A surface that mixes nonpolar side chains with carboxylates poses a double problem: a partner must cover the former without stripping the latter of water and offering nothing in return. The target here, a DUF3135 domain-containing protein from Hyphomicrobiales, presents such a surface to a helical minibinder of 86 residues. All structures and outcomes below are computed predictions, and binding was never measured.

Target sequence: MTQRSGSDLNDEGLASALRRFPTHAPQIRDLIMRNENFRTICDDLACAEQALLAVDRLQVGIREARRREFKEMVDTLSTEIERLLTQTKVINISGWHDKQQ

Starting binder: SEEEEEEEEEEEEEEEIILYIPFLLKLVAFYLRRLRRRAGDEEVDKWEKRLEEVENNPNSGDAREFLEEVLKLYEKIKEAWERARR

Backbone model:
């Protein structure tokens, strides 16, 4: 299955954000293209999720520590994304059209 | 056999760290970003520059030495962040 374009391979952060906030899809697609900070947060979220998926390959004593650290990273980044999506609706000085989404 | 168990655990930790190098680099960047809100930009800029060098040259000839520097950097950043929290 090689129908995907290169943008799908670069958009792992987009996919993770869309999975967690599906009702904000238009806002996420707009922000991730326009805001480098938001894109970085989304990419880091995807990375932390992948680290959690790989954690089961680690020895039991080490696995729990790494799970805790990356879980905190996921929670923090998810909260920041949610805040940015909500603040974009409130902050109309730069956004303005986001309230329709 | 105590030394044998300790040696095996060290090798497994080393292998785990090597497998997690890309994830650890992202974790370091995550804490650097949070620390930038509380610390001076000069130290954060230095650490970000080192992180960028590792990301651009993941196969440079001494990955183990740089991994130890990343681990030292990680511990310093985490310790500073916890102190700034208090």

The binder's first helix initially sets Tyr20 and Phe23 against a nonpolar patch around target Ala51 and Phe70, with Phe30 further along on Met73. From its third helix, Tyr74 and Lys78 engage target Glu69. This design is the first reference. Each variant is made by mutating the current reference and replaces it only if superior.

The first variant combines Phe30Tyr and Arg37Leu. Phe30 rests on target Met73, Thr76 and Leu77, while Arg37 forms a salt bridge with target Glu80. The modelled interface deteriorates sharply, and the binder cannot be placed with confidence. A buried hydroxyl or the lost charge pair could be responsible, but the two are not separated.

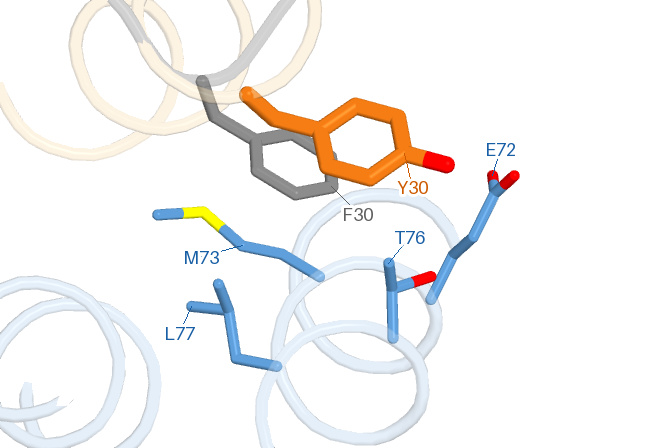
Phe30Tyr, overlaid on the reference pose near target Met73, Thr76 and Leu77, with the old side chain gray, the new one orange and target residues blue. In every panel, a dashed line is a polar contact in that particular model; the text counts only contacts that most of the models share.

Glu16Trp replaces a glutamate lying against target Leu58. Predicted binding is essentially unchanged. The indole meets target Arg57 instead, and binder Arg85 pairs with target Glu72, but these contacts bring no net advantage.

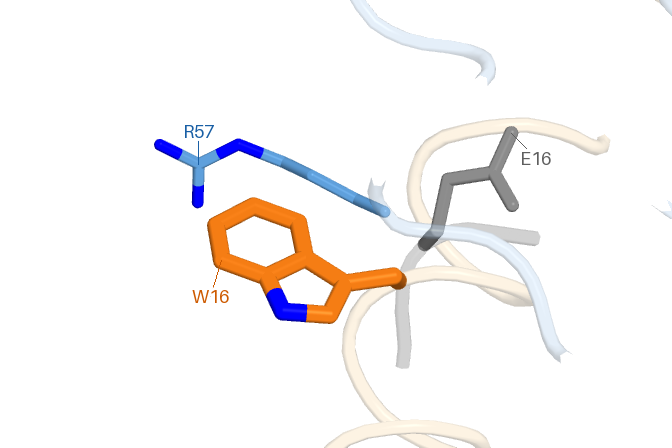
Glu16Trp beside target Arg57, with the old binder laid onto the new pose.

Phe23Ile removes a ring that contacts target Cys47, Gln50, Ala51 and Phe70. The variant is inferior by the score, and its placement is uncertain. A smaller, branched side chain probably covers this patch less well.

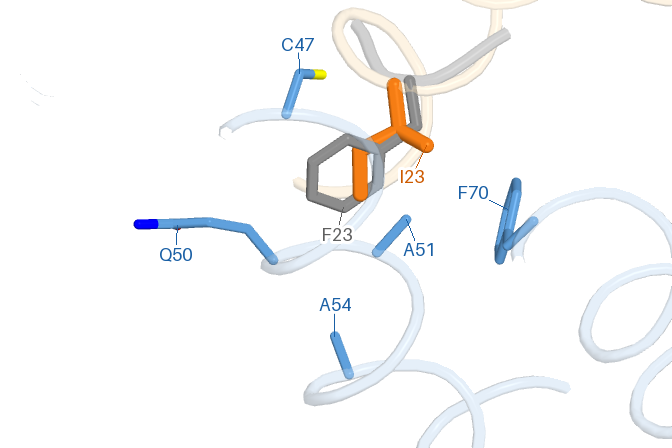
Phe23Ile among target Cys47, Gln50, Ala51 and Phe70.

Phe23Trp alters the same ring, and Phe30Ile accompanies it at the contact with target Met73, Thr76 and Leu77. Predicted binding is weaker. Trp23 keeps only target Gln50 and Ala51, and Ile30 meets Asp44 and Met73. Binder Tyr20 also loses target Ala51, and binder Leu27 loses Glu69, suggesting that one or both mutations disturb the seating of the helix.

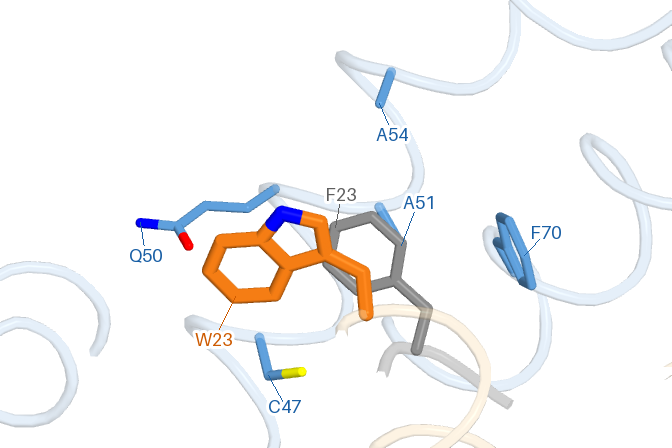
Phe23Trp with target Cys47, Gln50, Ala51 and Phe70.

Arg33Leu changes a residue that only grazes target Thr40 and Asp44. The predicted loss is large, with no reliable arrangement of the complex. Such light contact does not explain the result, though longer-range attraction to the acidic surface may matter.

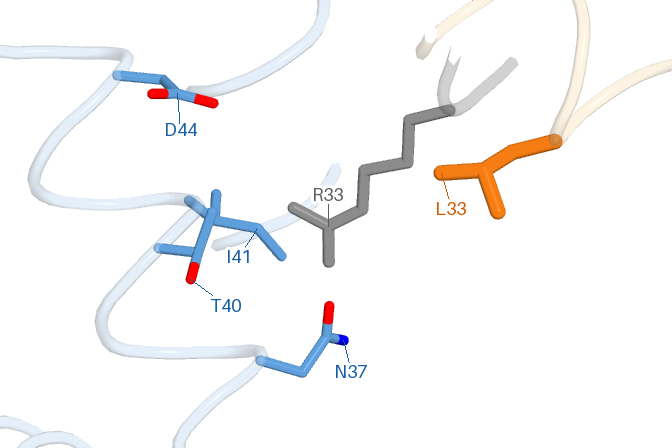
Arg33Leu, overlaid on the reference pose near target Thr40 and Asp44.

Tyr20Gln and Phe30Met come together. Tyr20 hydrogen-bonds to the backbone of target Ala51 and touches Ala51, Ala54, Val55, Leu58 and Phe70, while Phe30 covers Met73, Thr76 and Leu77. The modelled interface improves, and both mutations enter the reference. The binder shifts, bringing Gln20 to target Ile62 and Met30 to Asp44, Cys47, Ala48 and Met73. Binder Phe23 trades target Gln50 for Val55 and Leu58, and binder Tyr31 reaches Met73. Exchanging rigid rings for flexible chains may let the helix settle more favorably, although neither mutation can be credited alone.

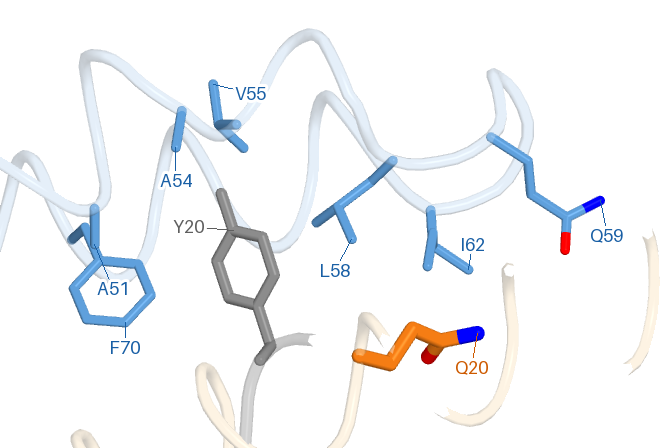
Tyr20Gln with target Ala51, Val55, Leu58, Ile62 and Phe70.

Leu27Asp puts a carboxylate where leucine lies against target Glu69 and Phe70. It is predicted to destabilize the complex greatly, and no dependable pose emerges. Aspartate probably both sacrifices nonpolar contact and repels Glu69.

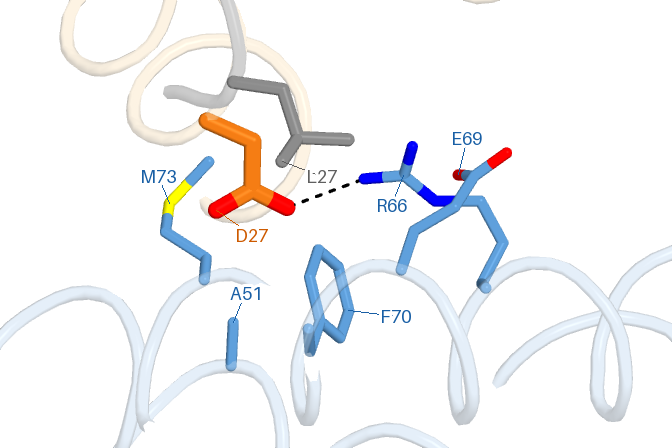
Leu27Asp near target Glu69, Phe70 and Met73.

Arg33Tyr replaces an arginine that, in the shifted pose, touches target Thr40 and forms a salt bridge with Asp44. Predicted binding is much weaker, and the binder's position is unresolved. Neither tyrosine nor leucine substitutes for arginine here, which points to a role for the positive charge.

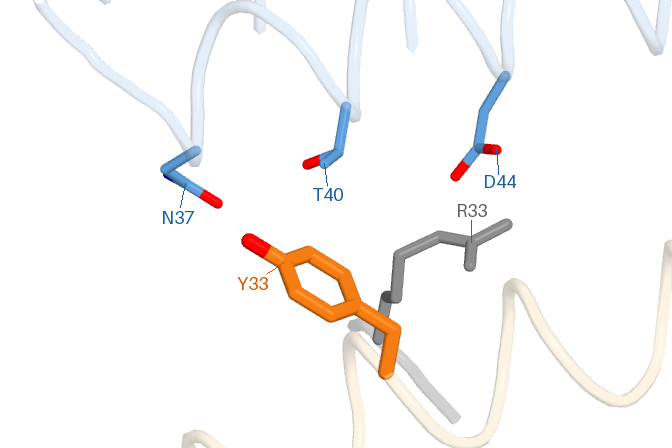
Arg33Tyr, overlaid on the reference pose beside target Asn37, Thr40 and Asp44.

Met30Arg exchanges the side chain nestled among target Asp44, Cys47, Ala48 and Met73. This variant is far inferior by the score and cannot be positioned reliably. Arginine could in principle pair with Asp44, but the cost of burying its charge among otherwise nonpolar neighbors probably dominates.

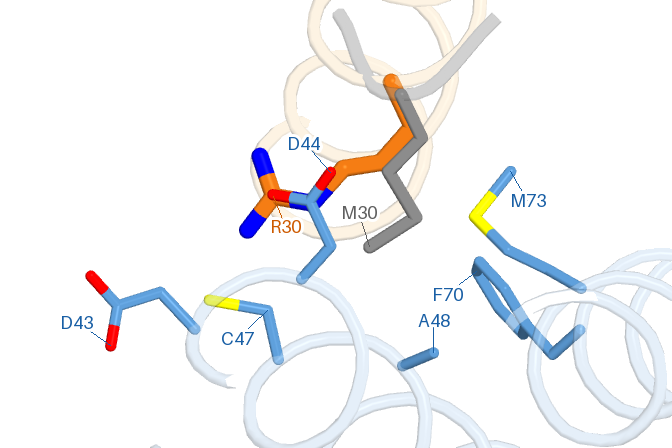
Met30Arg among target Asp44, Cys47, Ala48 and Met73.

Arg36Lys swaps one cation for another at a position with no persistent target contact. The result is a predicted gain, and the mutation is carried forward. Lysine makes no lasting contact either, so the interface offers no explanation.

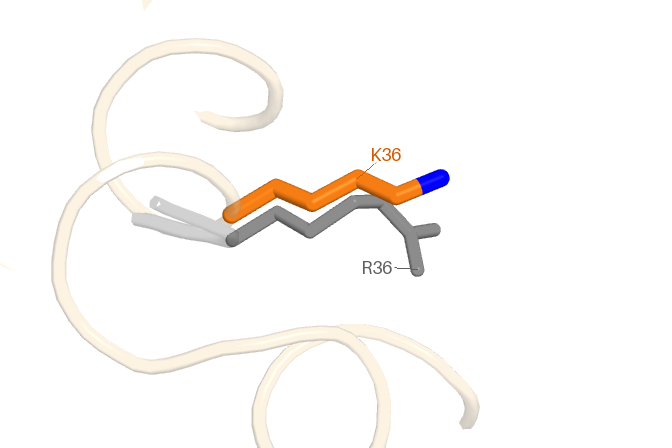
Arg36Lys, with no target residue near enough to be drawn.

Leu19Phe enlarges a side chain that brushes target Arg57 and Leu58. The modelled interface deteriorates. The ring lies more fully against both residues, so the contacts do not account for the loss; added contact alone is evidently an unreliable guide.

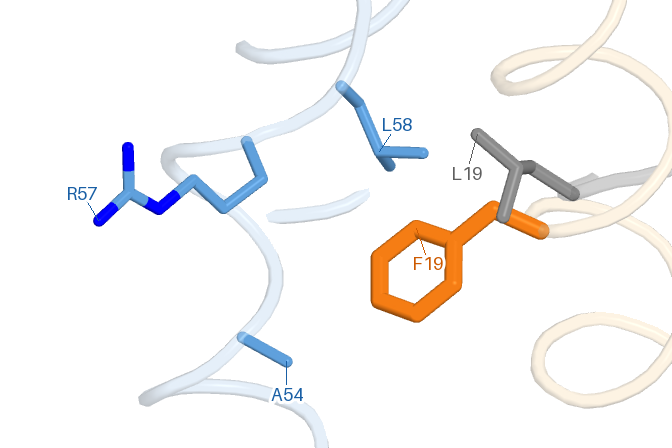
Leu19Phe beside target Ala54, Arg57 and Leu58.

Arg34Gln shortens and neutralizes a residue lying across target Met73 and Thr76. Predicted binding is stronger, and this variant becomes the reference. Gln34 keeps Met73 and hydrogen-bonds to target Glu80. On the binder's third helix, Tyr74 gains a hydrogen bond to target Arg66, while Lys78 and Arg85 form salt bridges with target Glu69 and Glu72, respectively. Removing the long arginine may allow both helices to fit better.

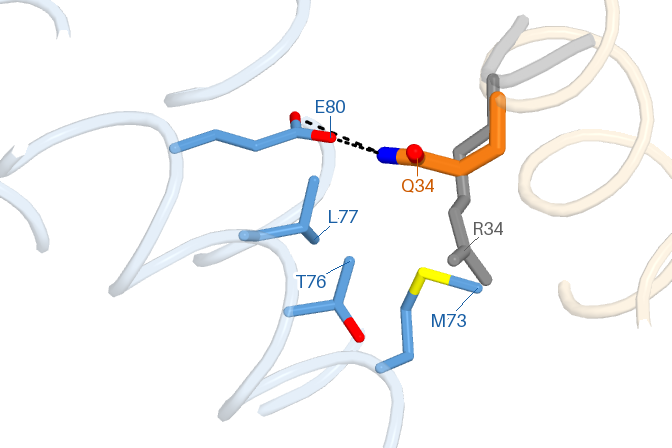
Arg34Gln with target Met73, Thr76, Leu77 and Glu80.

Trp81Tyr reduces a third-helix ring in marginal contact with target Glu72 and Thr76. The variant is level with the reference by the score and is not retained. Tyrosine just skims target Met73 and Thr76, consistent with a peripheral position.

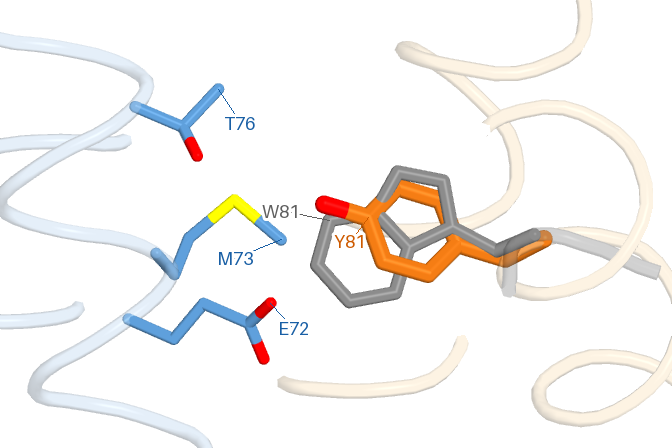
Trp81Tyr near target Glu72, Met73 and Thr76.

Gln34Leu replaces the residue that touches target Met73 and hydrogen-bonds to Glu80. There is no clear predicted gain or loss, and glutamine stays. Leucine covers target Met73, Thr76 and Leu77, but binder Tyr74 loses its bond to Arg66, and binder Glu82 approaches the like charge of target Glu72. Nonpolar packing may offset these polar costs.

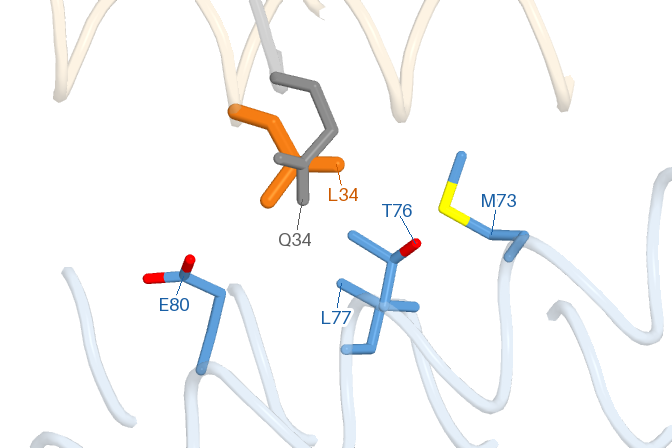
Gln34Leu with target Met73, Thr76, Leu77 and Glu80.

Glu16Ala trims a side chain that now rests on target Gln59. The modelled interface is about as good as before, and the reference stands. Alanine still reaches Gln59, so the carboxylate appears to contribute little.

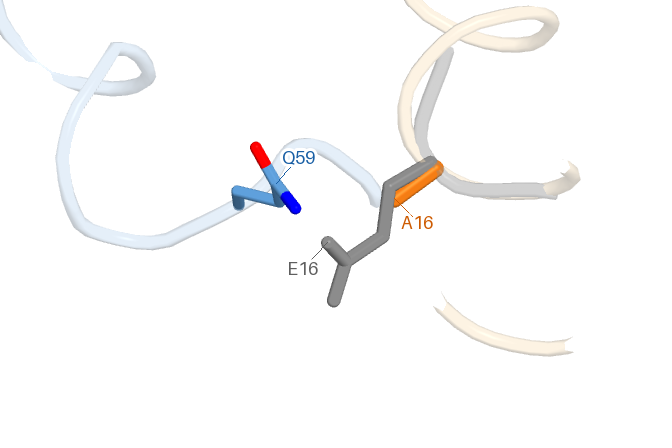
Glu16Ala beside target Gln59.

Leu27Phe is paired with Tyr74Thr. Leu27 contacts target Glu69 and Phe70, while Tyr74 lies against Glu69 and hydrogen-bonds to both it and target Arg66. A large predicted loss follows, leaving the pose in doubt. Threonine is probably too short to preserve those bonds, and the larger residue at 27 may add crowding.

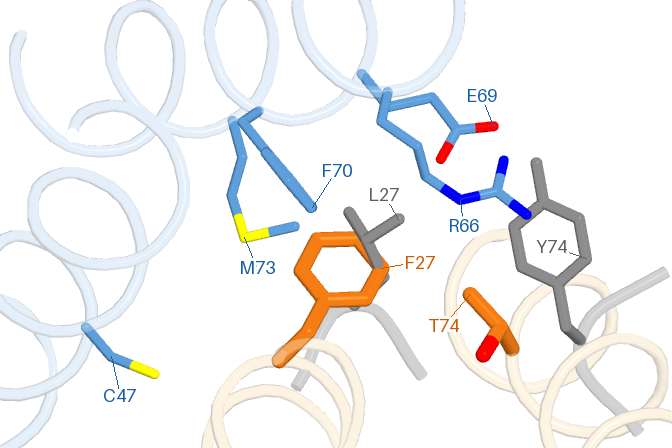
Leu27Phe and Tyr74Thr near target Arg66, Glu69 and Phe70.

Another variant joins Leu27Phe, at that same contact, to Gln34Tyr, where glutamine engages target Met73 and Glu80. The pair is predicted to destabilize the complex. Phe27 meets target Ala48, Ala51, Phe70 and Met73, and Tyr34 meets Thr76 and Glu80. Meanwhile binder Phe23, Met30 and Tyr74 lose contacts with target Val55, Phe70 and Arg66, respectively, and binder Glu82 nears target Glu72. Phe27 may displace its neighbors, which would fit both variants containing it, but it is never examined alone.

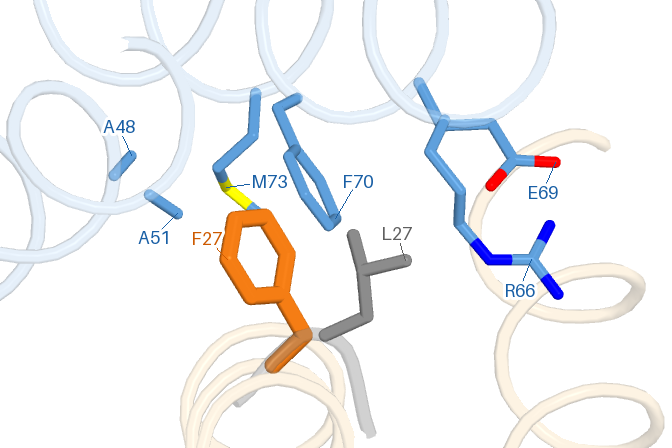
Leu27Phe among target Ala48, Ala51, Phe70 and Met73.

Glu16Ala and Gln34Leu together alter the contact with target Gln59 and those with Met73 and Glu80. Predicted binding hardly changes, and neither is kept. Ala16 retains Gln59, and Leu34 spans target Met73, Thr76, Leu77 and Glu80. Binder Tyr74 loses both hydrogen bonds, but binder Gln20 bonds to target Arg66, Leu27 reaches target Met73, and Lys78 switches from target Glu69 to Glu72. The polar network seems able to exchange partners at little cost.

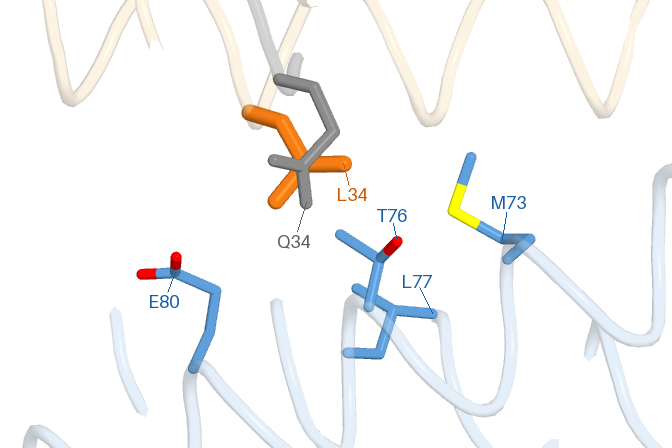
Gln34Leu facing target Met73, Thr76, Leu77 and Glu80.

The best design carries Tyr20Gln, Phe30Met, Arg34Gln and Arg36Lys. It is far superior to the start by the score, and its interface is predicted with confidence.

Final binder: SEEEEEEEEEEEEEEEIILQIPFLLKLVAMYLRQLKRRAGDEEVDKWEKRLEEVENNPNSGDAREFLEEVLKLYEKIKEAWERARR

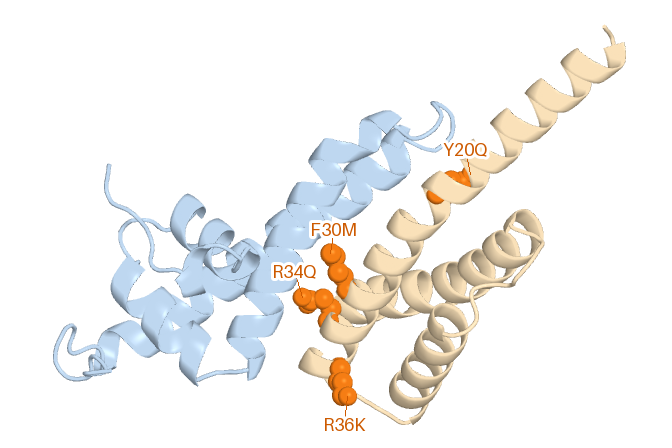
The final complex, with the target pale blue, the binder pale orange and side chains that differ from the start as orange spheres.

Against this target, the predictions favor a nonpolar stripe along one binder helix: phenylalanine at 23 over target Ala51, Val55, Leu58 and Phe70, leucine at 27 against Glu69 and Phe70, and methionine at 30 among Cys47, Ala48 and Met73, the last in company with glutamine at binder position 20. Around the stripe they favor partners for the target's acids. Binder Arg33 and Arg37 pair with target Asp44, while binder Tyr74, Lys78 and Arg85 form an adaptable network with target Arg66, Glu69 and Glu72. Binder position 34 does better with glutamine or leucine than with arginine, positions 16 and 81 tolerate the changes tried, and lysine is preferred at 36 for no evident reason.

The predictions disfavor aspartate at 27 or arginine at 30 within the stripe, isoleucine at 23, phenylalanine at 19 and loss of the cation at 33. Enlarging residues 23 or 27 and shortening Tyr74 also look unfavorable, though that evidence comes only from paired mutations.